The target was acyl-CoA thioester hydrolase from Actinomycetes: MGSRAGTGAIASATCTTRVEWVDTDASGHHHNTAVIRWVEECEARMFRDLGLLEHVAQAPRVRLEVNFRAPLHFGQEITTELRLERLGERSMSFSFRVWGGVRDEEPGGAPPRPAADGLLVTACVPPGATVAAPWPEHLRRTLLAAGGTPPAP

The starting design was an 88-residue minibinder: GDDLFVFADEDFDGYSRLSPEQLLEFYRQEFEDMAQFAREKIERGTLTPEMRRYLLREMRDFYKYFKKRGDEEMAARVAEVIKLLKAQ

This is the structural model for those sequences.
């Protein structure tokens, strides 16, 4: 068993963008798949900043859950937060939240309720492999050092 | 509301890039690893309430998955671990 879920994320990234036409249906509301696009942009940013993008960007997704709580519309500014909650031996578990508006540091304030939130789990399946394998040791060390959170048992 | 969006089975398979059989085997392995972790913590008396809540949530998700896939043997094994965790 890899890192346990604790009170803090192992790693996190926040991305700010706008709802684009590609993200919307004919009514001007976002497509269900728009959240996936925003989450994956954050994933790429998180792992690019750590020098680990090649290990994780194409990792198979084994679980995705999205709770849609409020609509987002074309042209609306949005903020996506992605948190690596758990680093397993062969998987990573992320939580994500999407807000309308720019959510930067807000001292002392409670964050607004997200418009969407959920989880994403990815698996380590190296190129050419057909089954999941342990993450490379240097990837694990890099993530745990960057997060500052003690590894869960 | 609390709408849950999950890709239709065909769409998720394309997104996941794993065959249905590969995905099932991945989840079997993940369950076995997590079940062993749970049993070791229980045996050593080091299972915290926070770990227990987390493990119960994960096991319920494993159970739903194996039931959806018709893997009754694995679902029964998950149920045994749930019972063990609830007894703590």
């Amino acid at each position: 068993m890899g890192s346990r879920a604790g009170t803090g994320a192992i790693a996190s990234a926040t991305c700010t963008t706008r709802v684009e036409w590609v993200d919307t249906d004919a009514s001007g509301h976002h497509h269900n798949t728009a959240v996936i696009r925003w989450v994956e942009e954050c994933e790429a940013r998180m792992f690019r900043d750590l020098g680990l993008l090649e290990h994780v960007a194409q990792a198979p997704r084994v679980r995705l859950e999205v709770n849609f709580r409020a609509p987002l519309h074309f042209g609306q500014e949005i903020t996506t937060e992605l948190r690596l909650e758990r680093l397993g031996e062969r998987s990573m578990s992320f939580s994500f939240r999407v807000w309308g508006g720019v959510r930067d540091e807000e001292p002392g304030g409670a964050p607004p309720r997200p418009a969407a939130d959920g989880l994403l789990v990815t698996a380590c399946v190296p190129p050419g492999a057909t089954v999941a394998a342990p993450w490379p040791e240097h990837l694990r060390r890099t993530l745990l050092a960057a997060g500052g959170t003690p590894p869960a048992p | 509301g609390d709408d849950l969006f999950v890709f239709a089975d065909e769409d998720f398979d394309g997104y996941s890039r794993l065959s249905p059989e590969q995905l099932l085997e991945f989840y079997r392995q993940e369950f076995e690893d997590m079940a062993q972790f749970a049993r070791e913590k229980i045996e050593r008396g080091t299972l915290t309430p926070e770990m227990r809540r987390y493990l119960l949530r994960e096991m319920r998700d494993f159970y739903k998955y194996f039931k959806k896939r018709g893997d009754e043997e694995m679902a029964a094994r998950v149920a045994e671990v749930i019972k063990l965790l609830k007894a703590q």

All structures and binding effects described here, however plausible, were computed rather than measured.

## Trial 1

L4->N/Q22->R was applied to the starting design, the first reference (the best design so far). Binder L4, in strand 1, had grazed target E65, V66 and N67, while Q22, in helix 2, had hydrogen-bonded to the target's T130 backbone. All told, the variant was predicted to bind much more weakly. No reliable binding mode emerged to explain the loss.

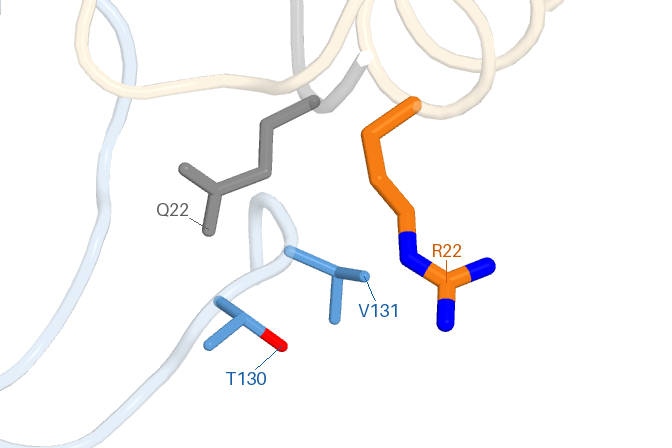
Q22->R near target T130 and V131, with the old side chain gray, the new one orange and target residues blue. Dashes in these pictures mark polar contacts in a single prediction; the discussion ignores those that don't recur across predictions.

## Trial 2

L4->S/Y27->H/D33->N changed the same strand position and two in helix 2. Binder Y27 had rested on target V62 and hydrogen-bonded to its backbone, and D33 had formed a salt bridge with target R90. These replacements strongly disfavored predicted binding. The pose was uncertain, although shortening the tyrosine and neutralizing the aspartate could have weakened both interactions.

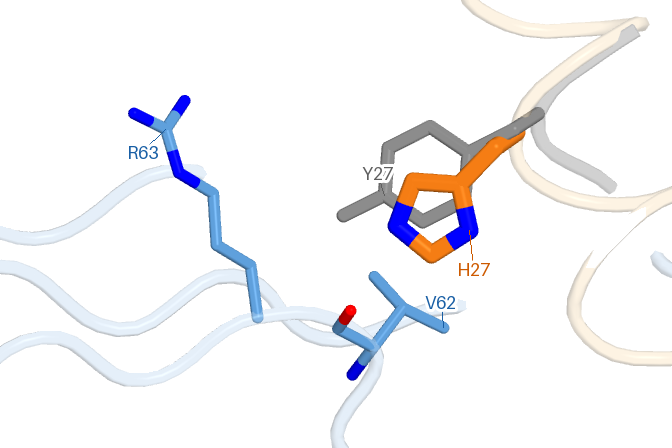
Y27->H near target V62 and R63, with the variant laid onto the reference pose.

## Trial 3

G1->W/L18->V altered two binder loop residues: G1 had brushed target R69, and L18 had lain against target P60. The computed verdict was highly detrimental. Without a dependable pose, the effects of a bulkier terminus and a shorter loop side chain could not be separated.

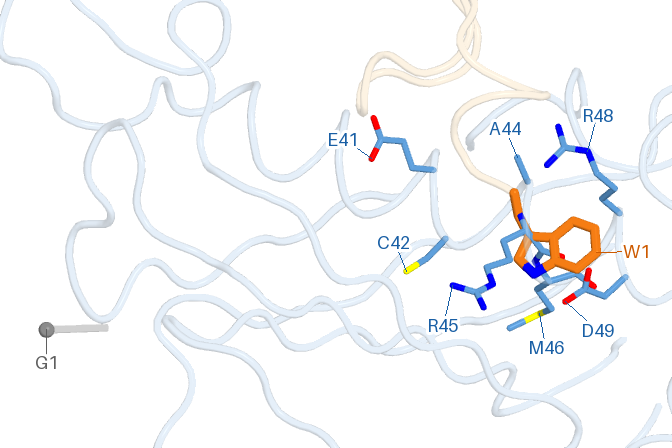
G1->W near target E41, R45 and R48, with the variant laid onto the reference pose.

## Trial 4

F12->L/Y54->A replaced two aromatics. Binder loop residue F12 had covered target R61 through L64, and Y54, in helix 3, had packed against and hydrogen-bonded to target R86. Overall, the variant was predicted to bind more weakly. Its placement was too uncertain to implicate either replacement.

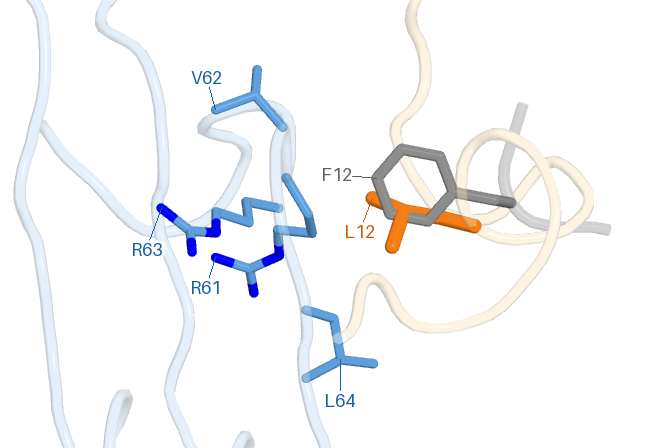
F12->L beside target R61, V62, R63 and L64.

## Trial 5

Y15->W/Y27->R changed the binder tyrosine on target V62 and another in helix 1. The latter, Y15, had nestled among target I36, E40 and R61, hydrogen-bonding to E40. The pair disfavored modelled binding. No trustworthy pose resulted, so the loss of the tyrosines' hydrogen bonds was only a possible cause.

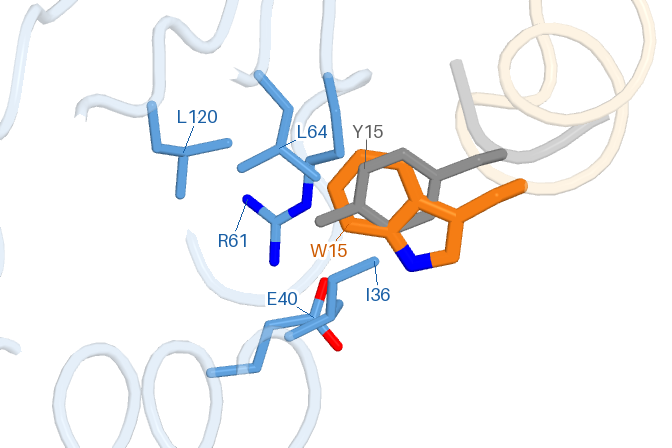
Y15->W among target I36, E40, R61 and L64.

## Trial 6

G1->S/Y15->R changed the binder's terminus near target R69 and its tyrosine on target I36 and E40. The predicted verdict was detrimental. Arginine could in principle have paired with target E40, but no settled pose supported that idea.

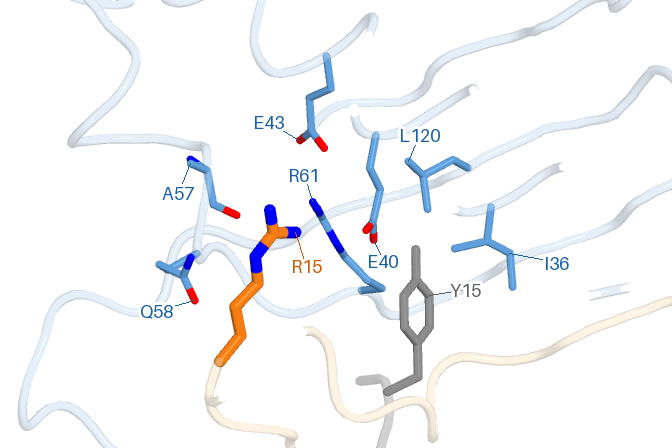
Y15->R near target I36, E40 and R61, with the variant laid onto the reference pose.

## Trial 7

In A8->D/D61->F, binder loop residue A8 had lacked a lasting target contact, whereas D61, in helix 3, had formed a salt bridge with target R63. All told, the variant was predicted to bind more strongly, and it became the reference.

Binder D8 remained unengaged, and F61 lay against target R63. Binder Q29 gained packing with target R90, while Y54 lost its hydrogen bond to target R86. An aromatic face may have suited the arginine better than a carboxylate, which is costly to strip of water, though neither replacement was tested alone.

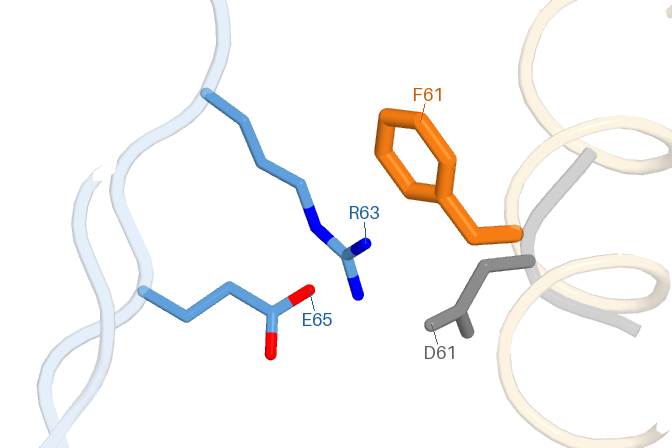
D61->F beside target R63 and E65.

## Trial 8

Y27->R/E30->Q changed two hydrogen-bonding residues in binder helix 2, whose partners had been the target's V62 backbone and S91, respectively. The replacements disfavored predicted binding. Binder R27 kept the backbone bond but not the packing, and Q30 only skimmed target S91 and V121. Either loss could have loosened the helix's hold.

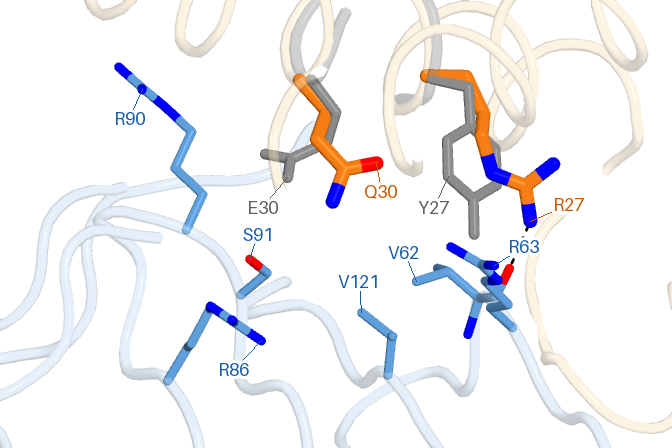
Y27->R/E30->Q near target V62, R86, S91 and V121.

## Trial 9

R17->E/F61->D reversed a charge in helix 1 and restored the aspartate in helix 3. Binder R17 had hydrogen-bonded to the target's Q58 backbone, and F61 had covered target R63. The computed verdict was detrimental. The binder shifted, with E17 bonding to the target's R61 backbone and D61 finding no stable partner. This was consistent with a preference for phenylalanine at binder position 61, but the charge reversal could also have been responsible.

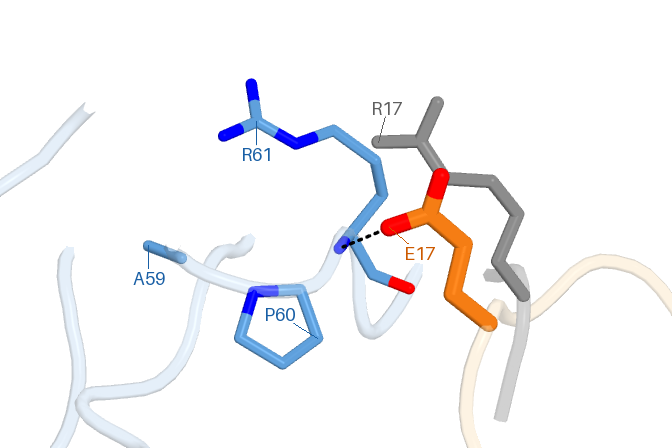
R17->E near target A59, P60 and R61, with the old binder laid onto the new pose.

## Trial 10

V6->Q/R57->F replaced a binder strand residue that had grazed target L64 and a helix 3 arginine close to the like-charged target R63. On balance, predicted binding was about the same, and the reference stayed. Binder Q6 brushed target E65, and F57 met target L119. Trading apparent repulsion for hydrophobic contact brought no net gain, which the contacts did not explain.

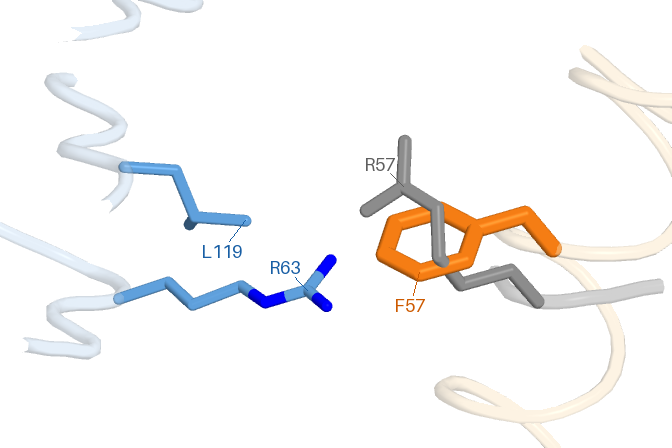
R57->F beside target R63 and L119.

## Trial 11

Y27->S/D33->E shortened the binder side chain on target V62 and lengthened the one paired with target R90. Together they had a roughly neutral influence on predicted binding and were not kept. Binder S27 lost steady contact, while E33 formed a salt bridge with target R86. That bridge may have offset the missing tyrosine, or the tyrosine mattered less than its contacts suggested.

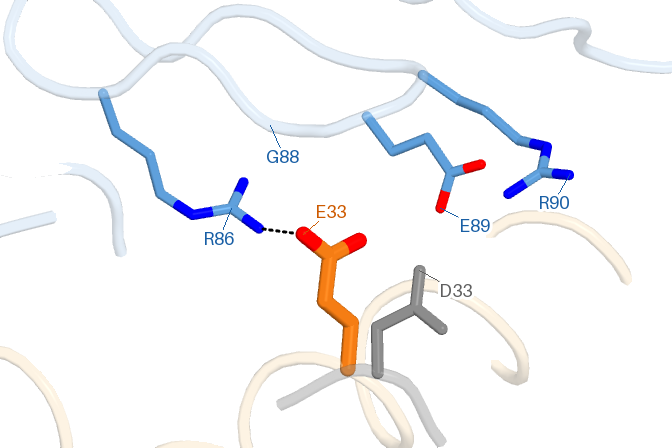
D33->E near target R86, E89 and R90.

## Trial 12

D3->N/M34->H changed two lightly engaged binder residues: D3, in strand 1, had brushed target N67, and M34, in helix 2, target R86. The predicted verdict was beneficial, and the variant became the reference. Binder N3 made a backbone hydrogen bond with target F68, as D3 had in the starting design, while H34 had no persistent contact. Restored strand pairing was a plausible reason, though the replacements were not separated.

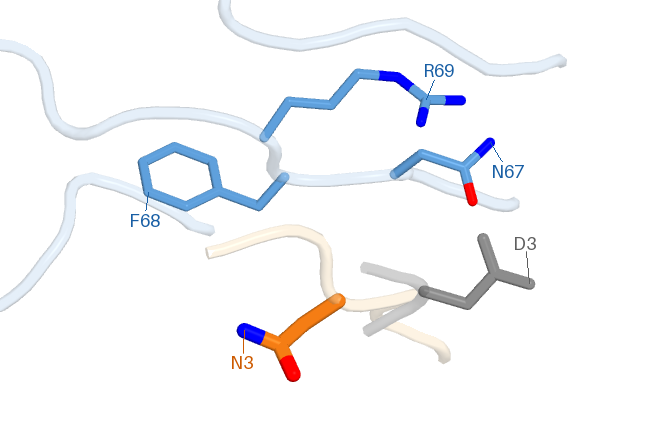
D3->N beside target N67, F68 and R69.

## Trial 13

F5->Q/F12->L replaced two binder phenylalanines. F5, in strand 1, had leaned on target N32 and paired with the target's V66 backbone, and F12 had touched target V62 and R63. Altogether, the variant was predicted to bind far more weakly.

Binder Q5 kept the pairing, hydrogen-bonded to target N32 and touched target F68, but L12 retained only target R63. Binder Y15 lost some packing, and S16 its backbone bond to target R61. Loosening around helix 1 may have outweighed the new contacts.

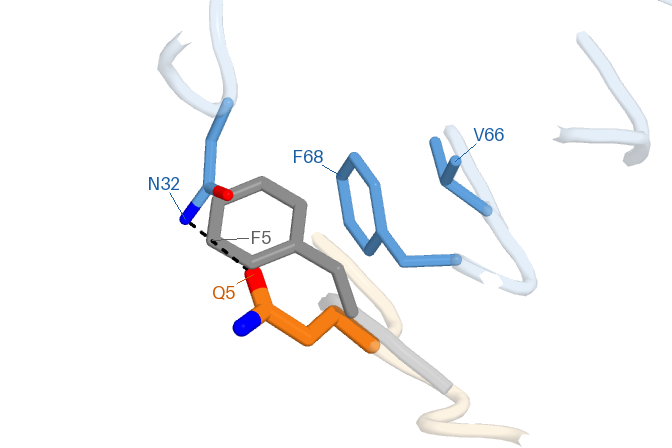
F5->Q beside target N32, V66 and F68.

## Trial 14

In D2->A/Q29->N/E58->Y, binder D2 (terminal loop) and E58 (helix 3) had formed salt bridges with target R69 and R63, respectively, and Q29 (helix 2) had rested on target R90. The combination strongly disfavored modelled binding. Binder A2 and N29 made little or no contact, while Y58 reached target L119 and V121 in a shifted pose. The new packing apparently could not repay the lost charge pairs and the displacement.

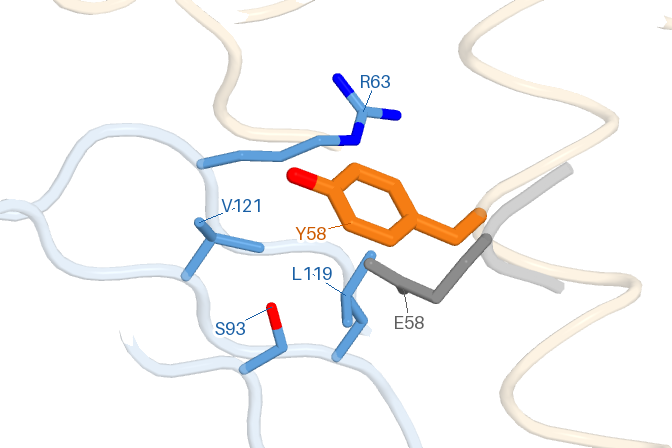
E58->Y near target R63, L119 and V121, with the old binder laid onto the new pose.

## Trial 15

D2->L/F7->L/E50->H again changed the binder's partner for target R69. F7, in strand 1, had spanned target I36 and L64, and E50, in helix 3, had grazed target A5 and G6. The computed verdict was detrimental. Binder L2 could form no salt bridge, L7 reached only target L64, and H50 was disengaged. Lost charge pairing and reduced packing were both plausible causes.

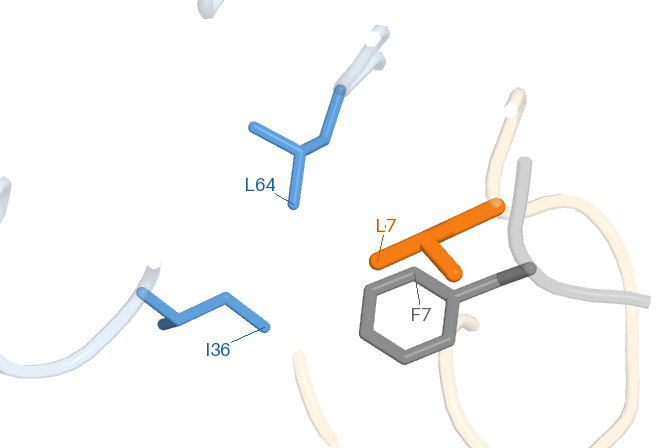
F7->L beside target I36 and L64.

## Trial 16

In S16->D/F26->I, binder S16, in helix 1, had shared a backbone hydrogen bond with target R61. F26, in helix 2, had sat among target V62, S91, A123 and A132. All told, the variant was predicted to bind much more weakly. Binder D16 lost the bond, and I26 kept only target V62. Isoleucine was probably too short to cover this largely nonpolar patch, although the aspartate may have shared responsibility.

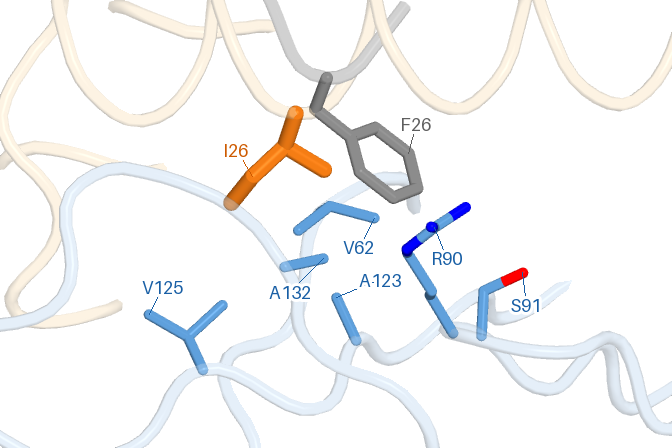
F26->I among target V62, S91, A123 and A132.

## Trial 17

F12->L/Q22->A/D33->E changed the binder's loop contact with target V62 and R63, its hydrogen bond to target T130 and its salt bridge with target R90. These replacements favored predicted binding and were kept.

Binder L12 lay along target R61 through L64, and A22 touched target V131. Binder E33 bridged to target R86 and hydrogen-bonded to the target's E89 backbone, probably helped by its longer reach. Binder F7 gained a backbone bond with target L64, while Y15 left target I36 and E40. Since F12->L and D33->E had each appeared earlier without a gain, their value seemed to depend on the accompanying replacements.

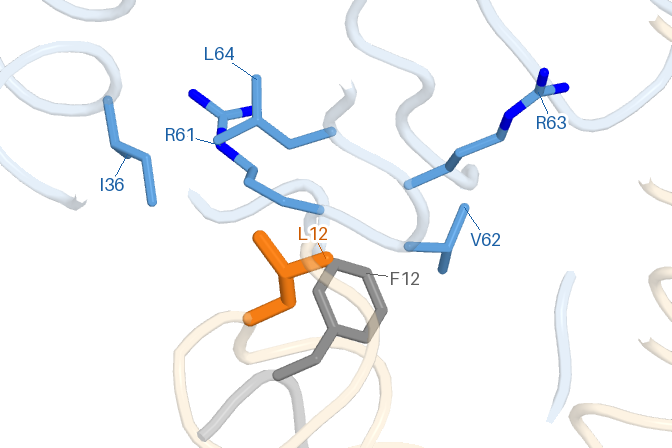
F12->L near target I36 and R61 through L64.

## What the predictions favored

The best design carried D3->N/A8->D/F12->L/Q22->A/D33->E/M34->H/D61->F. It had a confidently modelled interface and was predicted to bind far better than the start.

Its sequence was: GDNLFVFDDEDLDGYSRLSPEALLEFYRQEFEEHAQFAREKIERGTLTPEMRRYLLREMRFFYKYFKKRGDEEMAARVAEVIKLLKAQ

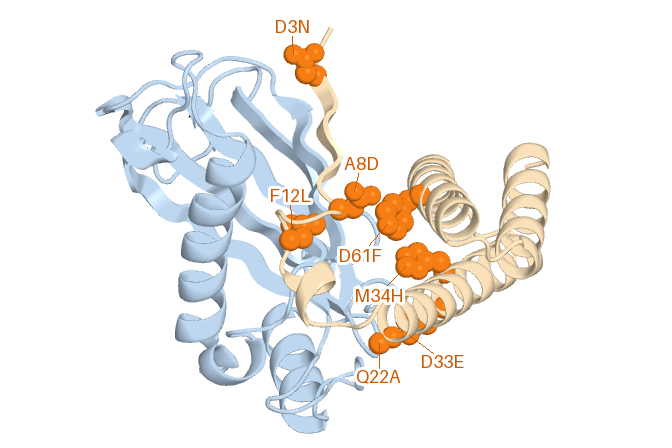
The final complex, with the target pale blue, the binder pale orange and side chains differing from the start as orange spheres.

The predictions favored a binder strand paired with the target's, with backbone bonds from binder N3, F5 and F7 to target F68, V66 and L64. The best design kept aromatics at binder positions 5 and 7 and a hydrophobic residue at 12, where leucine could suffice. It also placed a broad ring at 26 over target V62, A123 and A132, and a small alanine at 22 against target V131.

Around the target's arginines, the predictions favored both acidic and aromatic partners. Binder E30 and E33 paired with target R86, binder E58 and F61 shared target R63, and binder D2 lay against target R69 while bridging to target R113.

The predictions disfavored combinations that replaced binder F5, F7 or F26, neutralized D2, E30 or E58, or disturbed L4 or Y15. Because every replacement came with others, these preferences remained inferences about individual positions. Gaining a local contact was not enough in variants that also displaced the binder or loosened its hold elsewhere.